The target is Essential protein Yae1 N-terminal domain-containing protein, from Eubacteriales.

Target sequence: MKETVDAFEDFSLDDEERYRAFRREMAIMDRKAEMKDAYEEGMEQGIEQGLEQGIEQGLKQGIEQGKQELVLNMLRTGISIEEIASMTNIPADLIGEWGNRRSQ

Starting binder sequence: SERTLRALIRISRITLRVARREAGDDPVKRRIVEALRQVLAQIEAEAAKPDPDPDLLRALFSEFFQLVFEFMEQ

In silico complex, binder last:
């Protein structure tokens, strides 16, 4: 029976191939993370642009419609009716009425 | 909460930016925009403290949004 040294040579080549495959896998994972970050940034900018457009409309529309648009922007960001009422001196039941009107 | 504070600051920053743009050369609107800027600076300074005072922040936001309503009346 002949025992061979060729197994050690194959082991060395396997290590290089495994290392290259690992490097490729890490590059793929890095690219996926970068694409997810870019998607989340794009969503954030879309929300920001929507807020800016709504606030611009509010500032142009005179006091009664402007209050309503500002309140609706605050509601969209998740600020509670009670916090909005406290900070704007607009009655909470009116804020609730405006929120229902827009969500219909 | 801290999420609510961040949302209010975001809205206030956008509001100041838009109000500054909309004021153009109108001196009454420009005076209100300067007042808005000063109140927002106080909000941001208080929010940056390790233990912001929620009653002070509420009063500052109330002042800010009353100035916004004054702007809308011009």
């Amino acid at each position: 029976m002949k025992e061979t040294v060729d197994a050690f040579e194959d082991f060395s080549l396997d290590d290089e191939e495994r290392y290259r495959a690992f490097r490729r896998e890490m590059a793929i994972m890095d690219r996926k993370a970068e694409m997810k970050d870019a998607y989340e940034e794009g969503m954030e900018q879309g929300i920001e642009q929507g807020l800016e457009q709504g606030i611009e409309q509010g500032l142009k529309q005179g006091i009664e419609q402007g209050k309503q648009e500002l309140v609706l922007n605050m509601l969209r960001t998740g600020i509670s009716i009670e916090e909005i009422a406290s900070m704007t001196n607009i009655p909470a039941d009116l804020i609730g009425e405006w929120g229902n009107r827009r969500s219909q | 909460s801290e999420r609510t504070l961040r949302a209010l600051i975001r809205i206030s920053r956008i509001t100041l930016r838009v109000a500054r743009r909309e004021a153009g050369d109108d001196p009454v609107k420009r005076r209100i925009v300067e007042a808005l800027r000063q109140v927002l600076a106080q909000i941001e300074a208080e929010a940056a403290k390790p233990d912001p005072d929620p009653d002070l922040l509420r009063a500052l936001f109330s002042e800010f949004f009353q100035l916004v309503f004054e702007f809308m009346e011009q």

All structures and binding outcomes described here are computed predictions, not measurements.

The first trial puts tryptophan in place of the binder's Val18, a first-helix residue that packs against the target's Glu52, Ile55, Glu56 and Leu59. The substitution is predicted to improve binding, and this variant becomes the parent sequence, the baseline for further trials. Trp18 lies against Ile55, Glu56 and Leu59, where its broad ring probably covers more nonpolar surface than valine can.

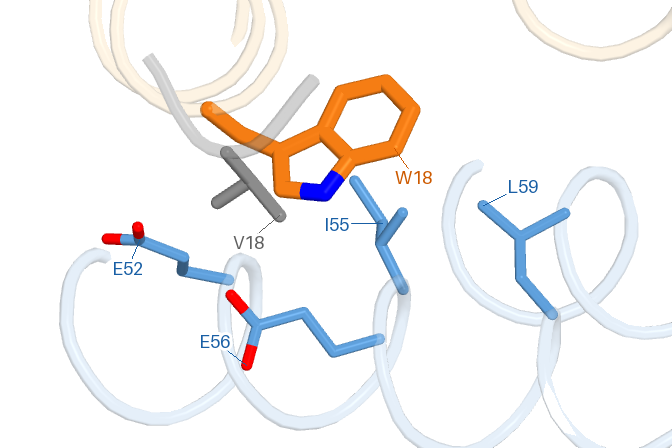
Tryptophan in place of Val18 near target Glu52, Ile55, Glu56 and Leu59, with the old side chain gray, the new one orange and target residues blue. These views use one predicted model apiece and draw its polar contacts as dashes; some don't hold up in repeat predictions, and the text doesn't count them.

Next comes lysine in place of the binder's Arg21, which forms salt bridges with the target's Glu52 and Glu56. This is predicted to impair binding, so arginine stays. Lysine keeps both bridges, but arginine's wider guanidinium group may hydrogen-bond to the carboxylates more effectively.

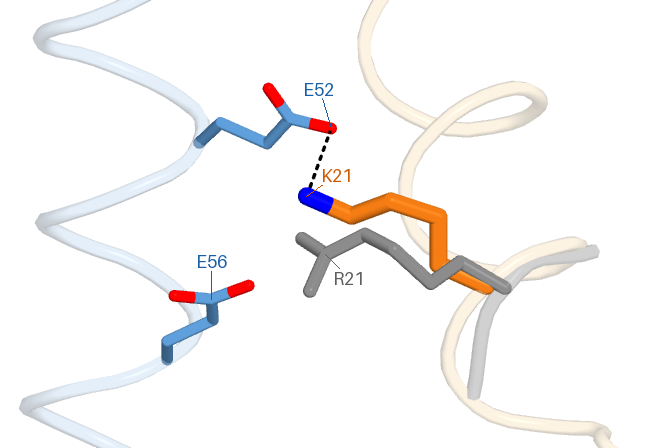
Lysine in place of Arg21, with target Glu52 and Glu56.

On the binder's third helix, Phe61 rests against the target's Met87. Valine in place of Phe61 is predicted to impair binding severely. Valine still reaches Met87, but the smaller side chain may leave space unfilled.

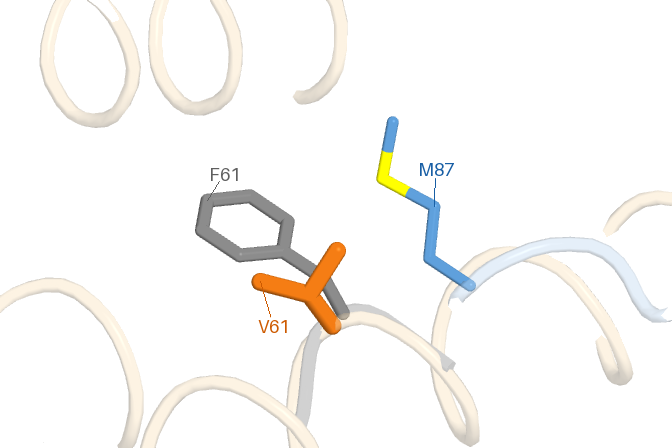
Valine in place of Phe61, beside target Met87.

Another trial tests histidine in place of Phe61 at the same methionine contact. Predicted binding is greatly impaired. Histidine also touches Met87, so a ring alone is not enough, and its polarity probably suits this spot poorly.

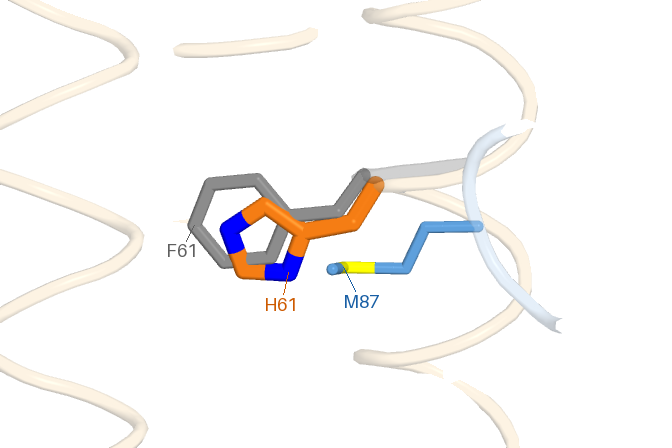
Histidine in place of Phe61, beside target Met87.

Lysine in place of Phe61 brings a positive charge to that contact. This too is predicted to impair binding sharply, and phenylalanine remains. The model cannot place this binder with confidence, perhaps because burying a charge beside methionine is costly.

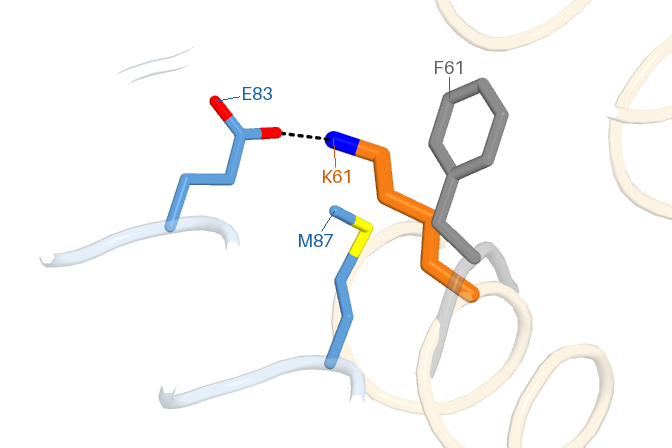
Lysine in place of Phe61, with target Glu83 and Met87.

The binder's Ile11, on the first helix, packs against the target's Leu51 and Met74. Leucine in place of Ile11 is predicted to impair binding markedly and is dropped. Its partners are unchanged, so the contacts offer no explanation, although the site may be sensitive to where the side chain branches.

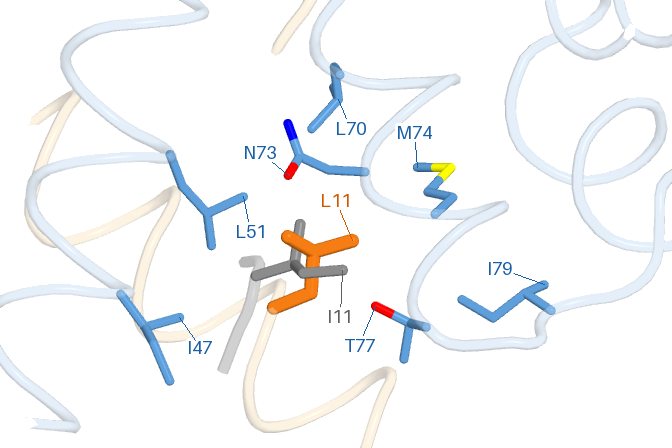
Leucine in place of Ile11, among target residues including Leu51, Leu70 and Met74.

Near the binder's amino terminus, Arg3 has no lasting contact with the target. With leucine in place of Arg3, predicted binding is strongly impaired, and arginine is kept. Leucine makes no lasting contact either, though the binder's distant Met72 loses touch with the target's Lys67. The cause is unclear, but removing a positive charge may weaken attraction to this glutamate-rich target.

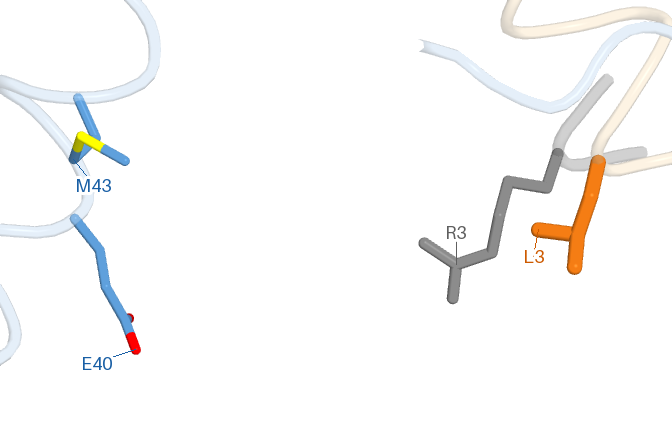
Leucine in place of Arg3, with target Glu40 and Met43.

The following trial puts lysine in place of the binder's Glu22, which has no stable target contact in the parent sequence. The charge reversal is predicted to improve binding and is carried forward alongside Trp18. Lys22 only grazes the target's Glu56, so the gain probably comes from exchanging repulsion for attraction near that acid.

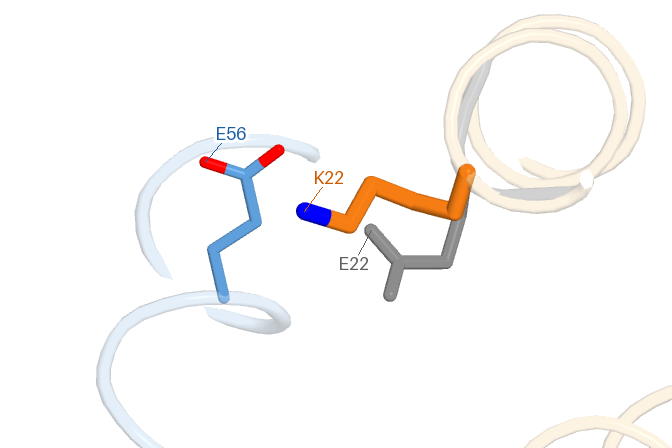
Lysine in place of Glu22, near target Glu56.

Tyrosine in place of Ile11 revisits the binder's contact with the target's Leu51 and Met74. The prediction is a large impairment of binding, and isoleucine stays. Tyr11 keeps those partners and adds packing and hydrogen bonds with the target's Asn73 and Leu70, the latter bond through its backbone. Meanwhile, the binder's Thr4 leaves the target's Ile79. Added contacts need not mean a better fit: both substitutions at position 11 suggest a site that favors isoleucine's shape.

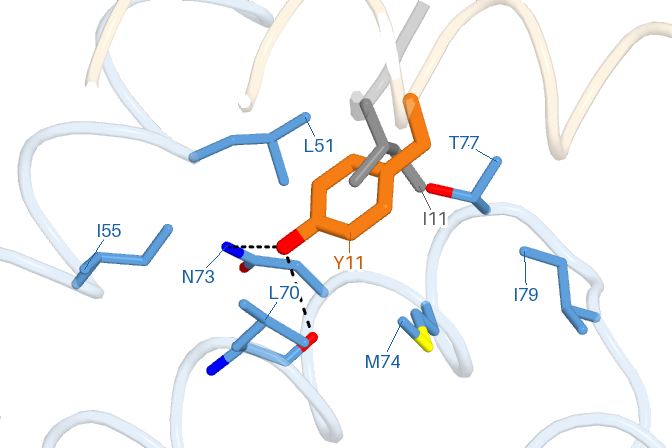
Tyrosine in place of Ile11, among target residues including Leu51, Leu70, Asn73 and Met74.

The binder's Ser62, on the third helix, lies against the target's Met87. Alanine in place of Ser62 leaves predicted binding essentially unchanged and is not adopted. Alanine preserves the contact, suggesting that the hydroxyl contributes little here.

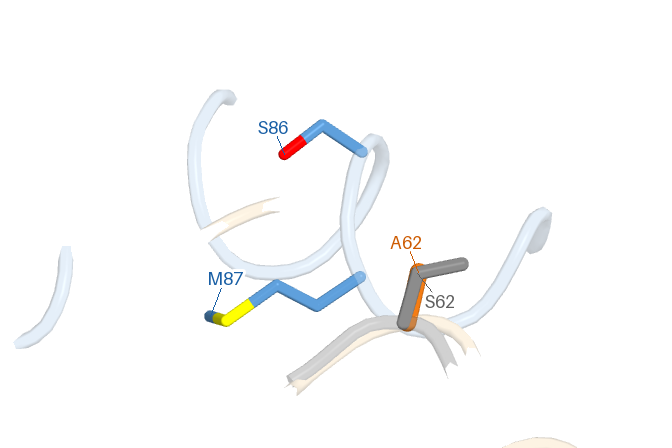
Alanine in place of Ser62, with target Ser86 and Met87.

The next trial combines tyrosine in place of Arg17 with tyrosine in place of Phe69. The binder's Arg17 forms a salt bridge with the target's Glu52, while its Phe69 packs against the target's Lys67, Thr88 and Ile90. Together the substitutions are predicted to impair binding severely, and both are discarded. No reliable bound arrangement emerges. Losing the charge, burying a hydroxyl, or both could be responsible.

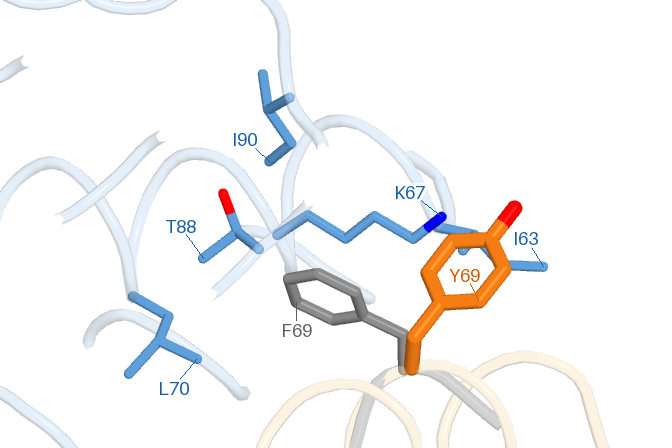
Tyrosine in place of Phe69, overlaid on the parent's pose, with target Ile63, Lys67, Leu70, Thr88 and Ile90.

Glutamine in place of Leu8 is then paired with arginine in place of Lys22. The binder's Leu8 packs against the target's Ile79 and Met87, and its Lys22 just brushes the target's Glu56. This pair is predicted to improve binding, and both enter the parent sequence. Gln8 retains leucine's partners, while Arg22 forms a salt bridge with Glu56 and lies against the target's Leu59. Nearby, the binder's Arg21 gains a bridge to the target's Glu48 as Arg17 loses its bridge to Glu52. Arginine's reach is a plausible reason for the gain, but neither substitution is tested alone.

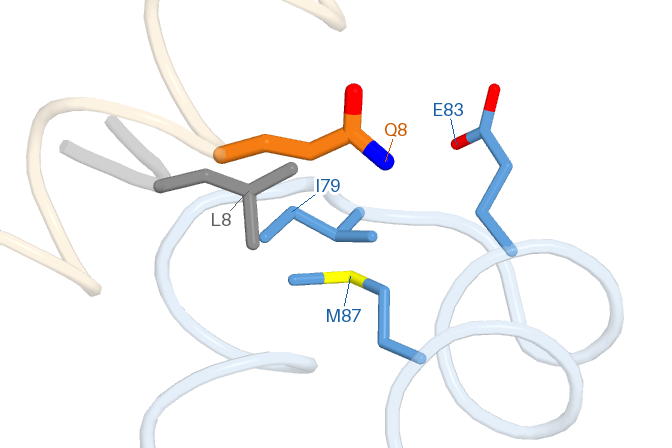
Glutamine in place of Leu8, with target Ile79, Glu83 and Met87.

Another trial joins tryptophan in place of Arg22 with glutamine in place of Phe65. The binder's Arg22 contacts the target's Glu56 and Leu59, and its third-helix Phe65 sits against the target's Leu70, Met74 and Met87. Binding is predicted to be greatly impaired, so neither is kept. The model finds no convincing placement for this variant, which gives up both a charge partner and a large nonpolar side chain. Either loss might be the cause.

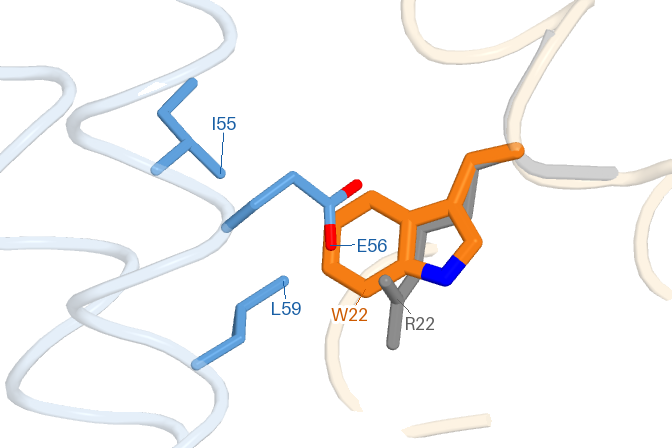
Tryptophan in place of Arg22, overlaid on the parent's pose, with target Ile55, Glu56 and Leu59.

Serine in place of Gln8, together with leucine in place of Phe65, shrinks the binder side chains facing the target's Ile79 and Met87, and its Leu70, Met74 and Met87, respectively. The combination is predicted to impair binding heavily and is set aside. Again the bound position is uncertain. The smaller residues may leave gaps around Met87, though their effects cannot be separated.

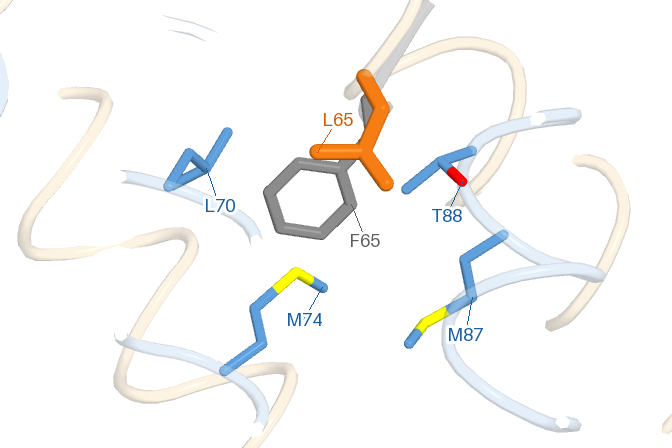
Leucine in place of Phe65, with target Leu70, Met74, Met87 and Thr88.

Histidine in place of Gln8 alters only the binder residue packed against the target's Ile79 and Met87. A large impairment of binding is predicted, and glutamine stays. His8 keeps these partners and adds the target's Glu83, but the binder's Ala7 and Arg58 lose touch with the target's Ile79 and Ser86, respectively. The rigid ring may fit less easily than flexible leucine or glutamine.

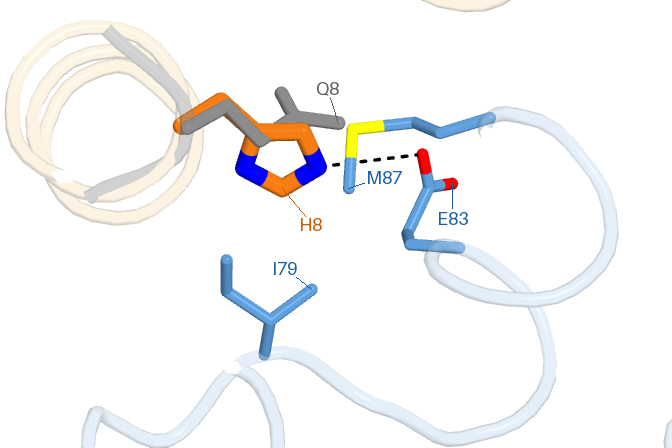
Histidine in place of Gln8, with target Ile79, Glu83 and Met87.

Isoleucine in place of Phe61 returns to the binder's third-helix contact with the target's Met87. Predicted binding stays about level, and the parent sequence keeps phenylalanine. Ile61 maintains the contact. Taken with valine, histidine and lysine, this suggests a need for enough nonpolar bulk, aromatic or not, although those trials used an earlier parent sequence.

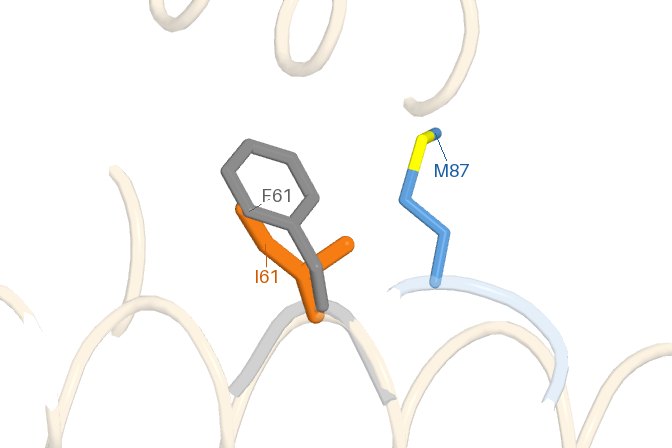
Isoleucine in place of Phe61, beside target Met87.

The binder's Thr4, early in the first helix, touches the target's Glu83. Serine in place of Thr4 makes no appreciable difference to predicted binding, so threonine remains. Ser4 hydrogen-bonds to Glu83, which suggests that either small hydroxyl-bearing residue will serve.

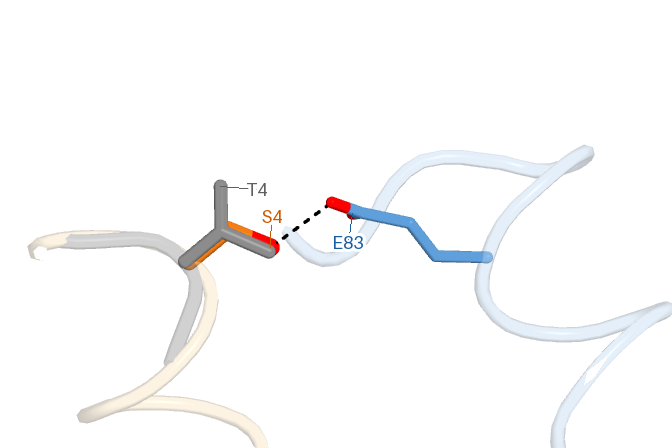
Serine in place of Thr4, beside target Glu83.

The best design overall carries glutamine in place of Leu8, tryptophan in place of Val18 and arginine in place of Glu22. It is predicted to improve binding greatly over the starting binder, and its interface is modelled with confidence.

Final binder sequence: SERTLRAQIRISRITLRWARRRAGDDPVKRRIVEALRQVLAQIEAEAAKPDPDPDLLRALFSEFFQLVFEFMEQ

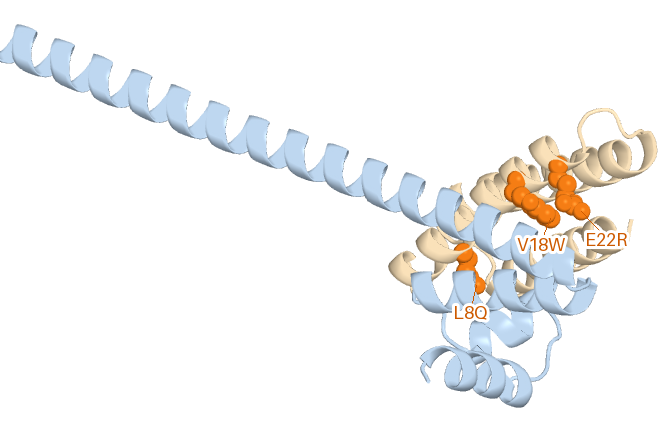
The final complex, with the target pale blue, the binder pale orange and the side chains that differ from the start shown as orange spheres.

Against this target, the predictions favor nonpolar packing bordered by positive charge. On the binder's first helix, they favor isoleucine at position 11 against the target's Leu51 and Met74, and tryptophan at 18 against its Ile55 and Leu59. Arginines at 17, 21 and 22 meet the target's row of Glu44, Glu48, Glu52 and Glu56, while glutamine fits at 8. On the third helix, position 61 needs a sizeable nonpolar residue against the target's Met87. The binder's Phe65 and Phe69 appear worth keeping, although they are changed only in paired substitutions, and its untested Met72 packs broadly between the target's Ile55 and Leu70. Positions 4 and 62 tolerate the small replacements tried.

The predictions disfavor an acid at binder position 22, lysine at 21, histidine at 8, a reshaped side chain at 11, and a small, polar or charged one at 61. They also warn against trading Arg3 for leucine, even though it makes no lasting contact with the target.